# Mutating a nanobody against the phosphocarrier protein HPr

Target, HPr from Ktedonobacteria: MATSQEVIIQHEVGLHARPAALFAKRAAQYASAISIENMTKGSQPVNAKSMLRLLSASIQMNDQLRITAEGDDEQAAVKALCELIKQNFQETE

Starting nanobody: QGQLVESGGGLVQPGGSLRLSCADAGSISSAYLSGWYRQAPGKERELVARISSGGSTYYADFVKGRFTISRDNAKSTLYLQMNSLKPEDTAMYYCAKRVRVSIFGAEDYWGQGTRVTVSA

Predicted complex (target, then binder):
Amino acid sequence: MATSQEVIIQHEVGLHARPAALFAKRAAQYASAISIENMTKGSQPVNAKSMLRLLSASIQMNDQLRITAEGDDEQAAVKALCELIKQNFQETE
Amino acid sequence: QGQLVESGGGLVQPGGSLRLSCADAGSISSAYLSGWYRQAPGKERELVARISSGGSTYYADFVKGRFTISRDNAKSTLYLQMNSLKPEDTAMYYCAKRVRVSIFGAEDYWGQGTRVTVSA
């Protein structure tokens, strides 16, 4: 069973090179398959572990996003990635 | 997967109101995203409004508060309340839903449309 959560990105440059790299790196720490969908643009879900595919989603400030994970750690993955977006890509440990 | 059937279109005077309905009569919908689109003659199909399964809504700029999208999950029905209609709103109105088919894939399903004409 997959887990999904919606989140609005408020980063002023959206999901560009540095935020995209951080997001993909964080997503890769989880075993689950993870997708992100730009619901504002209406494009298809893309692999969240791929920086190139994240850039192709054209994610901009204030876009509504849906993050879906499927795997043993799916709930932790979705929670962590949504928090990364909500905290504007600030590192928290 | 499921059939989308629009209804509620018709001829209305400028300033009037119409309520469009979209029934998913073929099955109970598990769509995570539903919406209304329109296409006027000679123009491209354009988004009017979307609603997610979580209740988040998005409206095209030209709506300017005149239309309201809503969803009744118990009846498997999507609505578009259209107020303050203008001749520019004349178009074929389509409902659509998006269903997840895999972690990286979604499919869009479309209705056949209902005609809205706004003229004196």

The site spans target strands carrying E6 to I8, A33 to E37 and Q64 to E70, plus the loop from M39 to N47. Residues are numbered sequentially along each chain, without an antibody numbering scheme.

The nanobody's CDR1 sits over target E37, M39 and R66. CDR2 faces target E6, T40 and Q64, while CDR3 reaches from the target's loop to the strands around S35 and T68.

Nothing here is measured: every structure and outcome is computed. Each design is made from the best one so far, called the parent.

## S56M/Y58D

In CDR2, S56 hydrogen-bonds to target E6 and Q64, and Y58 rests against target T40. Predicted affinity following S56M/Y58D turns out higher, and this design becomes the parent.

M56 lies across target E6, V7, I8 and Q64, while D58 only grazes the surface. Nearby, binder S52 meets target M39, and binder S53 and the T57 backbone gain hydrogen bonds to target R66 and Q64, respectively. Methionine's flexible, nonpolar chain plausibly repays the lost serine bonds, though neither mutation is tested alone.

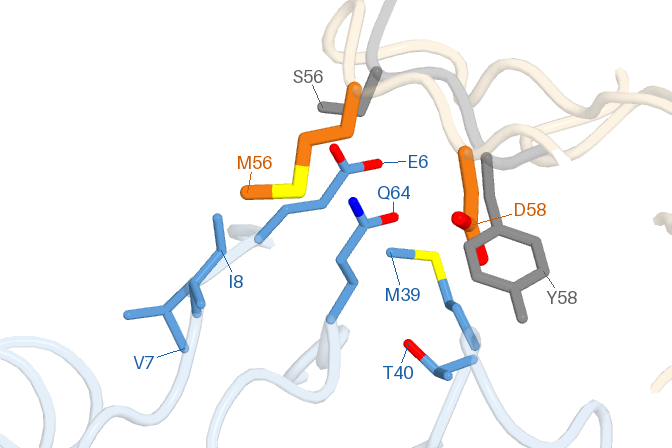
S56M/Y58D, with old side chains in gray, new ones in orange and target residues, including E6, I8, T40 and Q64, in blue. Each close-up shows one of several predicted models, with close polar atoms joined by dashes; the text counts only contacts that most of the models share.

## Y32R/L33I

In CDR1, Y32 hydrogen-bonds to target E37 and leans on R66, while L33 touches target M39. The Y32R/L33I variant is predicted to perform far worse than the parent. No reliable binding mode emerges. Arginine could pair with target E37, but it loses the ring and may be repelled by R66.

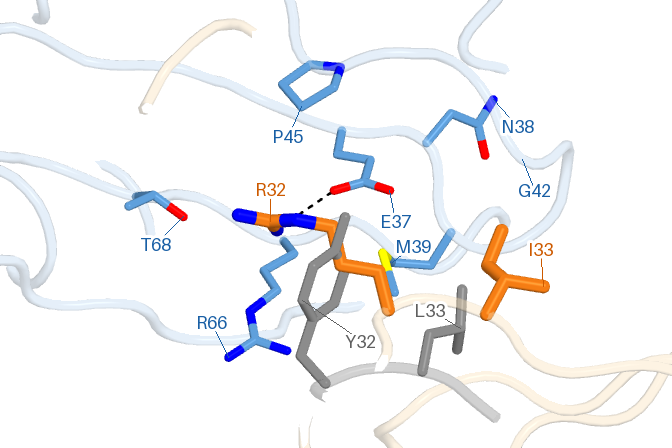
Y32R/L33I beside target E37, M39 and R66.

## I103V/F104S

In CDR3, I103 covers target A33, S35, T68 and A69, and F104 covers target S35, V46 and N47. In the I103V/F104S variant, predicted recognition is much poorer than in the parent. The nanobody cannot be placed with confidence, perhaps because shrinking both residues removes too much nonpolar surface.

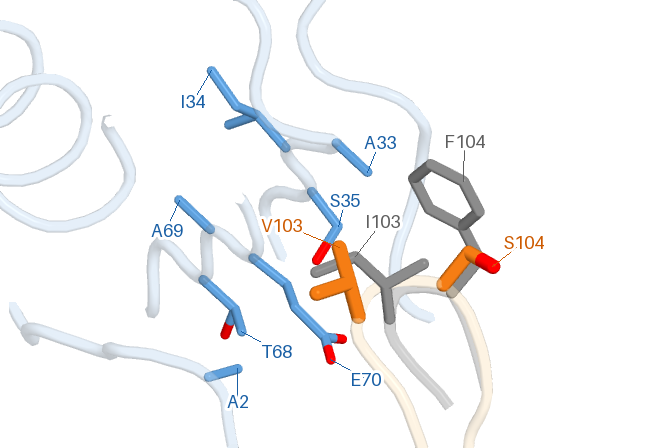
I103V/F104S with target A33, S35 and T68.

## M56R/R98Q

Binder M56 covers the target patch around I8. In CDR3, R98 forms a salt bridge with target E37 and hydrogen-bonds to the backbone of G42 and S43. Once M56R/R98Q is made, the modelled interaction is severely undermined. The complex is left undefined. Glutamine is shorter than arginine and neutral, so losing the salt bridge is one likely cause.

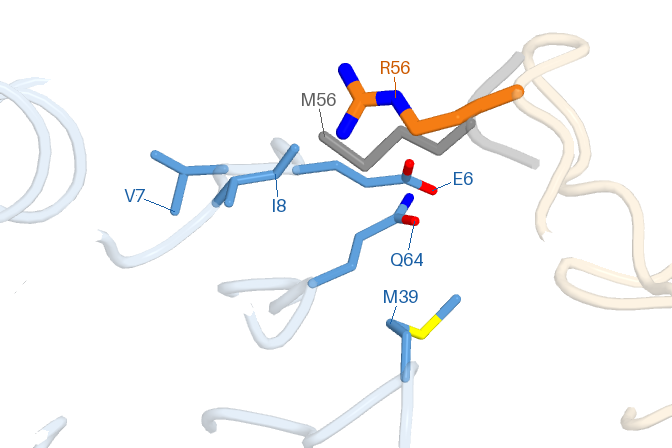
M56R with target E6, V7, I8 and Q64.

## S52R/R98Q

S52 in CDR2 hydrogen-bonds to target E6 and touches M39, while binder R98 pairs with target E37. Computed affinity following S52R/R98Q is far lower. No dependable pose appears, suggesting that an arginine near target E6 cannot replace the one at E37.

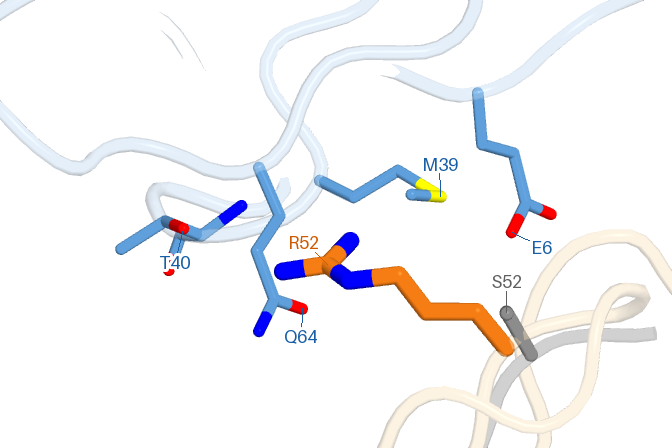
S52R laid onto the parent's pose, near target E6, M39 and Q64.

## S52T/R98N

The same binder positions, facing target E6 and E37, now take threonine and asparagine. This variant is expected to bind far worse than the parent.

The nanobody shifts: T52 moves to target T40, K41 and G42, and N98 merely brushes target Q44. Binder Y32 leaves target R66 for the loop, which suggests that R98 helps hold the nanobody in register.

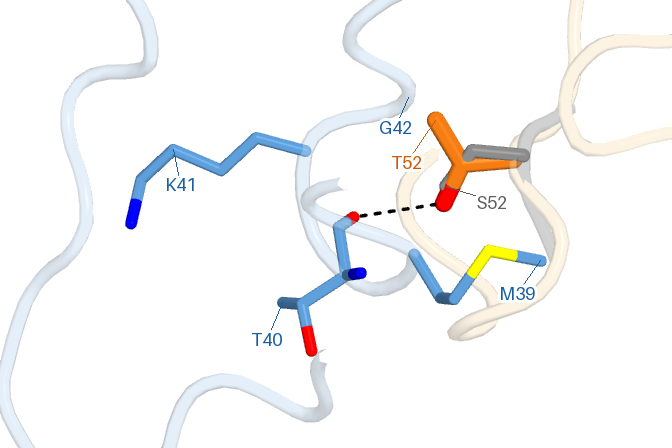
S52T near target T40, K41 and G42, with the parent laid onto the new pose.

## R98Y/G105A

Binder R98 links target E37 to the loop, and G105 in CDR3 skims target Q44 and P45. In the R98Y/G105A variant, predicted recognition falls far below the parent's. Its placement is uncertain. Tyrosine offers bulk without positive charge, and alanine may restrict a bend that glycine allows.

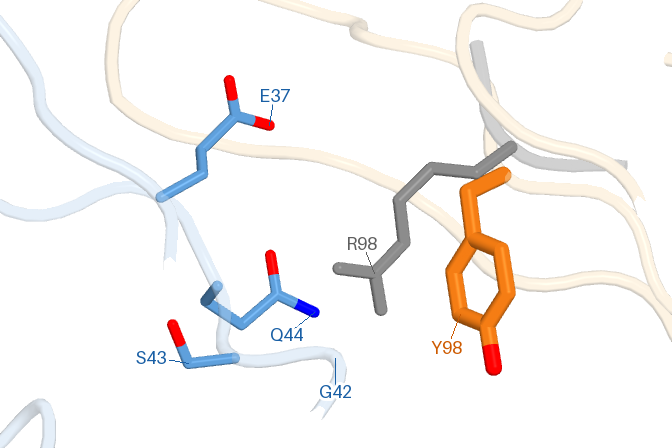
R98Y with target E37, G42, S43 and Q44.

## M56R/A106T

Binder M56 lies along target E6 to I8, and A106 in CDR3 bonds through its backbone to target Q44. With M56R/A106T, the predicted interaction is greatly weakened. No convincing pose results, even with R98 intact. Arginine may suit the partly nonpolar patch poorly, or branched threonine may distort CDR3.

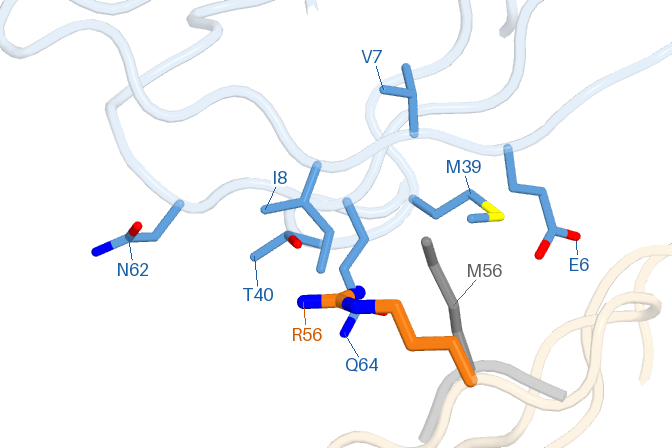
M56R laid onto the parent's pose, near target E6, I8 and Q64.

## M56Q/A106W

Here glutamine replaces the methionine over target I8, and tryptophan replaces the alanine beside target Q44. Predicted affinity turns out much lower.

In a shifted pose, Q56 meets target T40, W106 lies against target Q44, and binder Y32 loses target E37 and R66. Either added polarity at 56 or added bulk at 106 could drive the move.

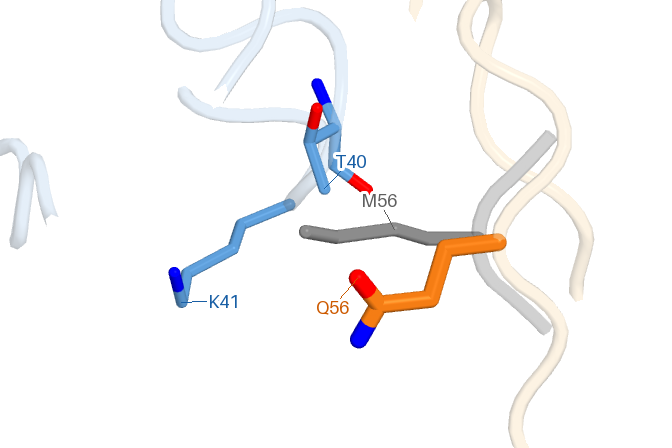
M56Q near target T40 and K41, with the parent laid onto the new pose.

## G54S/R98A

G54 in CDR2 lightly contacts target E6, while binder R98 holds target E37, G42 and S43. The G54S/R98A variant is predicted to fare far worse than the parent. It has no well-defined pose, probably in part because alanine can make none of arginine's side-chain bonds.

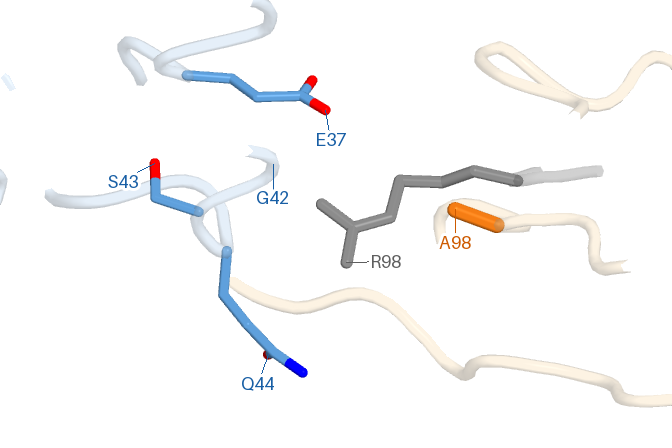
R98A with target E37, G42, S43 and Q44.

## S52M/R98Q

Binder S52 and R98 each engage a target glutamate, E6 and E37 respectively. In the S52M/R98Q variant, modelled recognition is far poorer than in the parent. No trustworthy arrangement is found. Giving up both the hydroxyl and the charge likely costs more than methionine can recover near target M39.

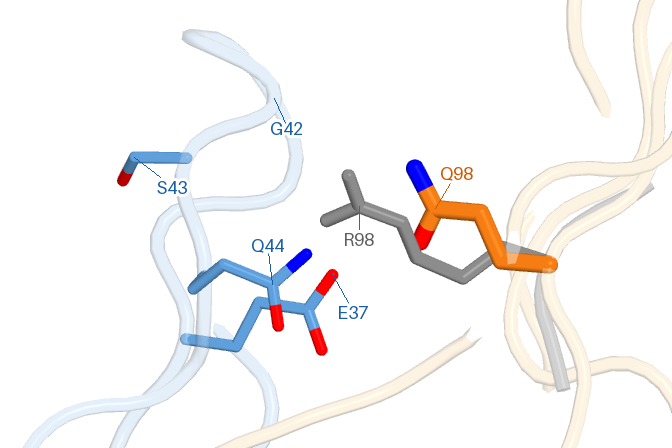
R98Q laid onto the parent's pose, near target E37, G42 and S43.

## M56F/R98H

Rings replace binder M56, on the target's I8 patch, and R98, the partner of target E37. Once M56F/R98H is made, the computed interaction is badly undermined.

The pose moves, taking F56 to target T40 and leaving H98 without a stable partner. Binder Y32 again loses target E37 and R66. Histidine, short and mostly neutral, seems a poor substitute for arginine.

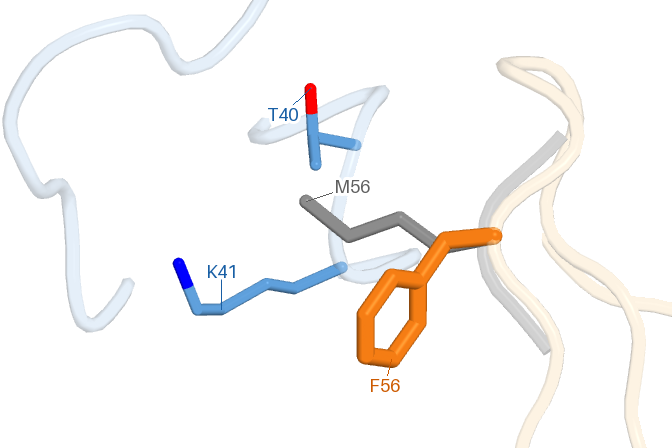
M56F near target T40 and K41, with the parent laid onto the new pose.

## D58N/I103V

Binder D58 hardly reaches target T40 and Q64, while binder I103 covers target A33, S35, T68 and A69. Predicted affinity following D58N/I103V turns out higher, making this the new parent.

N58 hydrogen-bonds to the backbone of target T40, plausibly because its amide can donate a bond where aspartate cannot. V103 keeps a backbone bond to target S35 and trades T68 and A69 for I34 and E70. Binder F104 leaves target V46 and gains A33 and I34, so the smaller valine may let CDR3 settle along that strand. Either mutation could supply the gain, but valine's acceptance here points toward F104S as the problem in I103V/F104S.

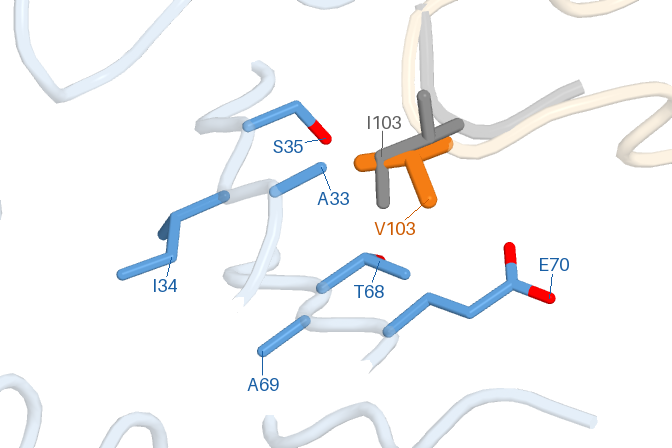
I103V with target A33, I34, S35 and E70.

## S52T/V103I

Binder S52 bonds to target E6, and binder V103 sits against target A33 to S35 and E70. The S52T/V103I variant is predicted to perform far worse than the parent.

T52 keeps the bond, while I103 returns to target T68 and A69. Binder F104, L33 and M56 lose target A33, M39 and V7, respectively. The added methyl groups may disturb the fit, though these modest changes do not fully explain so large a drop.

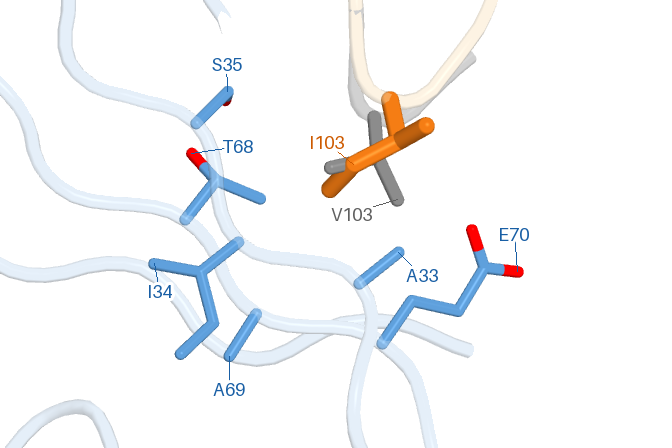
V103I with target A33, S35, T68 and A69.

## Y32W/R98Y

Binder Y32 and R98 both bond to target E37. In the Y32W/R98Y variant, predicted recognition is much poorer than in the parent. No clear binding mode remains, conceivably because the glutamate loses both partners at once.

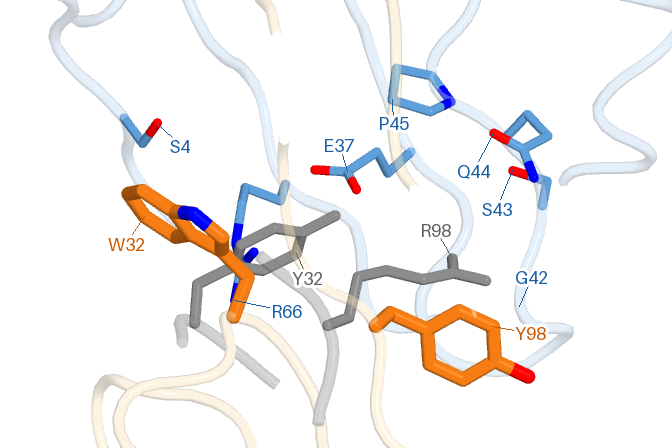
Y32W/R98Y with target E37, G42, S43 and R66.

## R50N/N58T

In CDR2, R50 and N58 hydrogen-bond to the target backbone at M39 and T40, respectively. Once R50N/N58T is made, the modelled interaction is sharply weakened.

N50 retains its bond, while T58 touches target T40 but bonds to Q64 instead. Binder R100 gains a bond to target T68 yet approaches the positive R66. That repulsion and the lost backbone bond may both contribute.

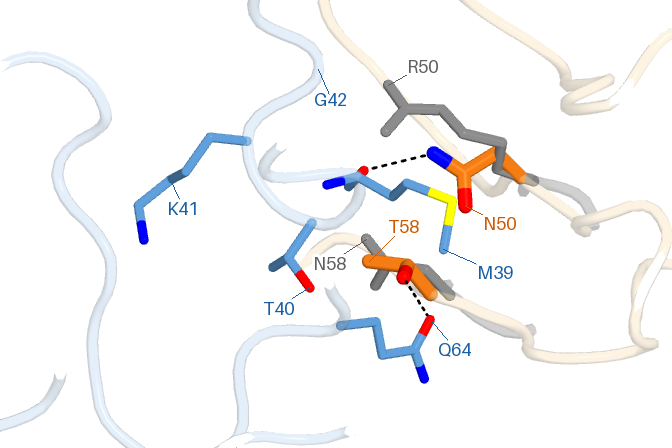
R50N/N58T with target M39, T40 and Q64.

## S53D/M56D

Binder S53 hydrogen-bonds to target R66, and binder M56 covers target E6 to I8 and Q64. Computed affinity following S53D/M56D is far lower.

Salt bridges form from D53 to target R66 and from binder R100 to target E37, but both aspartates sit near the negative target E6, and R100 nears target R66. D56 abandons target V7 and I8, and binder G54 and T57 lose their backbone bonds. Repulsion and lost packing likely outweigh the new pairs.

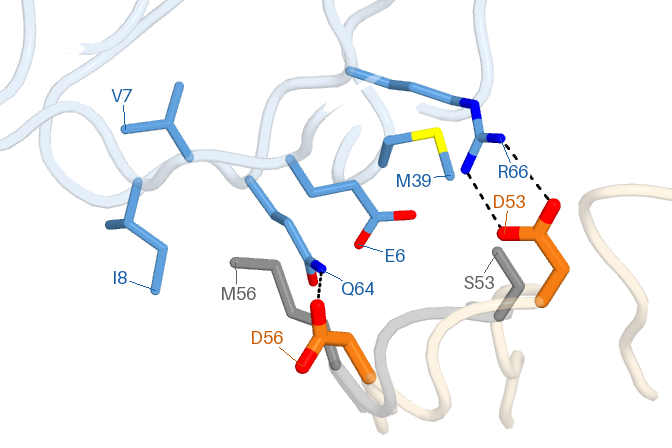
S53D/M56D with target E6, Q64 and R66.

## R98N/F104R

Binder R98 pairs with target E37, and binder F104 lies over target A33 to S35 and N47. The R98N/F104R variant is expected to bind far worse than the parent. Its pose is unresolved. Besides the lost salt bridge, arginine probably fits poorly on the uncharged surface that the ring covers.

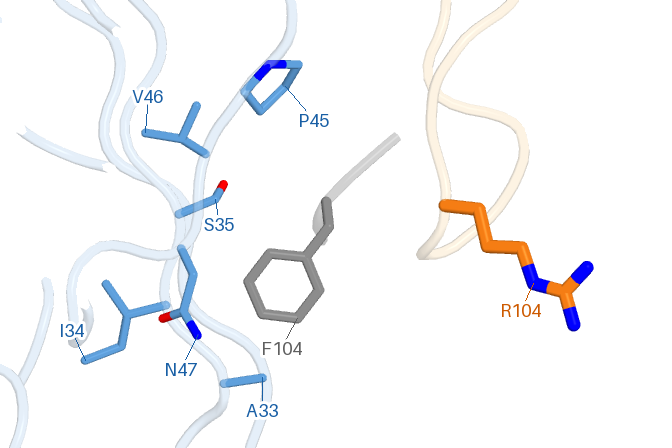
F104R laid onto the parent's pose, near target A33, I34, S35 and N47.

## S52D/V103A

Binder S52 bonds to target E6, while binder V103 nestles against target A33 to S35. In the S52D/V103A variant, predicted recognition is far poorer than in the parent. No credible complex emerges. Aspartate may repel target E6, and alanine may be too small to fill valine's place.

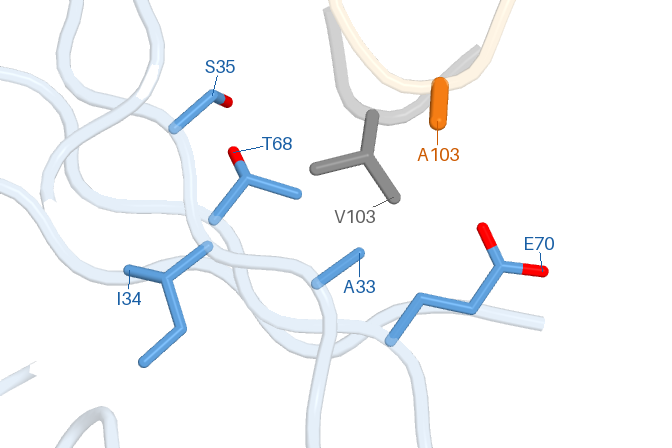
V103A with target A33, I34, S35 and E70.

## What this target wants from a binder

The best design overall carries S56M/Y58N/I103V: QGQLVESGGGLVQPGGSLRLSCADAGSISSAYLSGWYRQAPGKERELVARISSGGMTNYADFVKGRFTISRDNAKSTLYLQMNSLKPEDTAMYYCAKRVRVSVFGAEDYWGQGTRVTVSA

It is predicted to bind far better than the starting nanobody, and its interface is modelled with confidence.

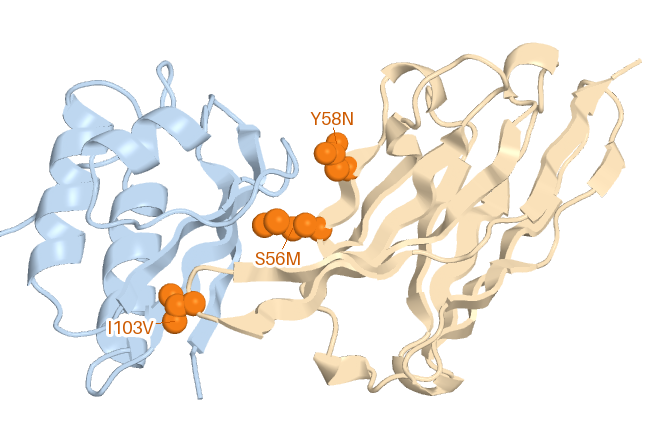
The final complex, with the target in pale blue, the binder in pale orange and the S56M/Y58N/I103V side chains as orange spheres.

Because the mutations come in pairs, preferences at single positions are inferences. At the centre, the predictions favor binder R98 and Y32 around target E37, with the arginine also holding the target's loop backbone. Every design that replaces either is predicted to bind far worse.

In CDR2, they favor a small serine at 52 beside target E6, a flexible, nonpolar methionine at 56 over target V7 and I8, and hydrogen-bond donors, R50 and N58, toward the target backbone at M39 and T40. In CDR3, they favor compact V103 and aromatic F104 along target A33 to S35.

The predictions argue against acidic residues near target E6, larger residues at binder position 52, charged, polar or aromatic replacements for M56, and polar or charged replacements for F104.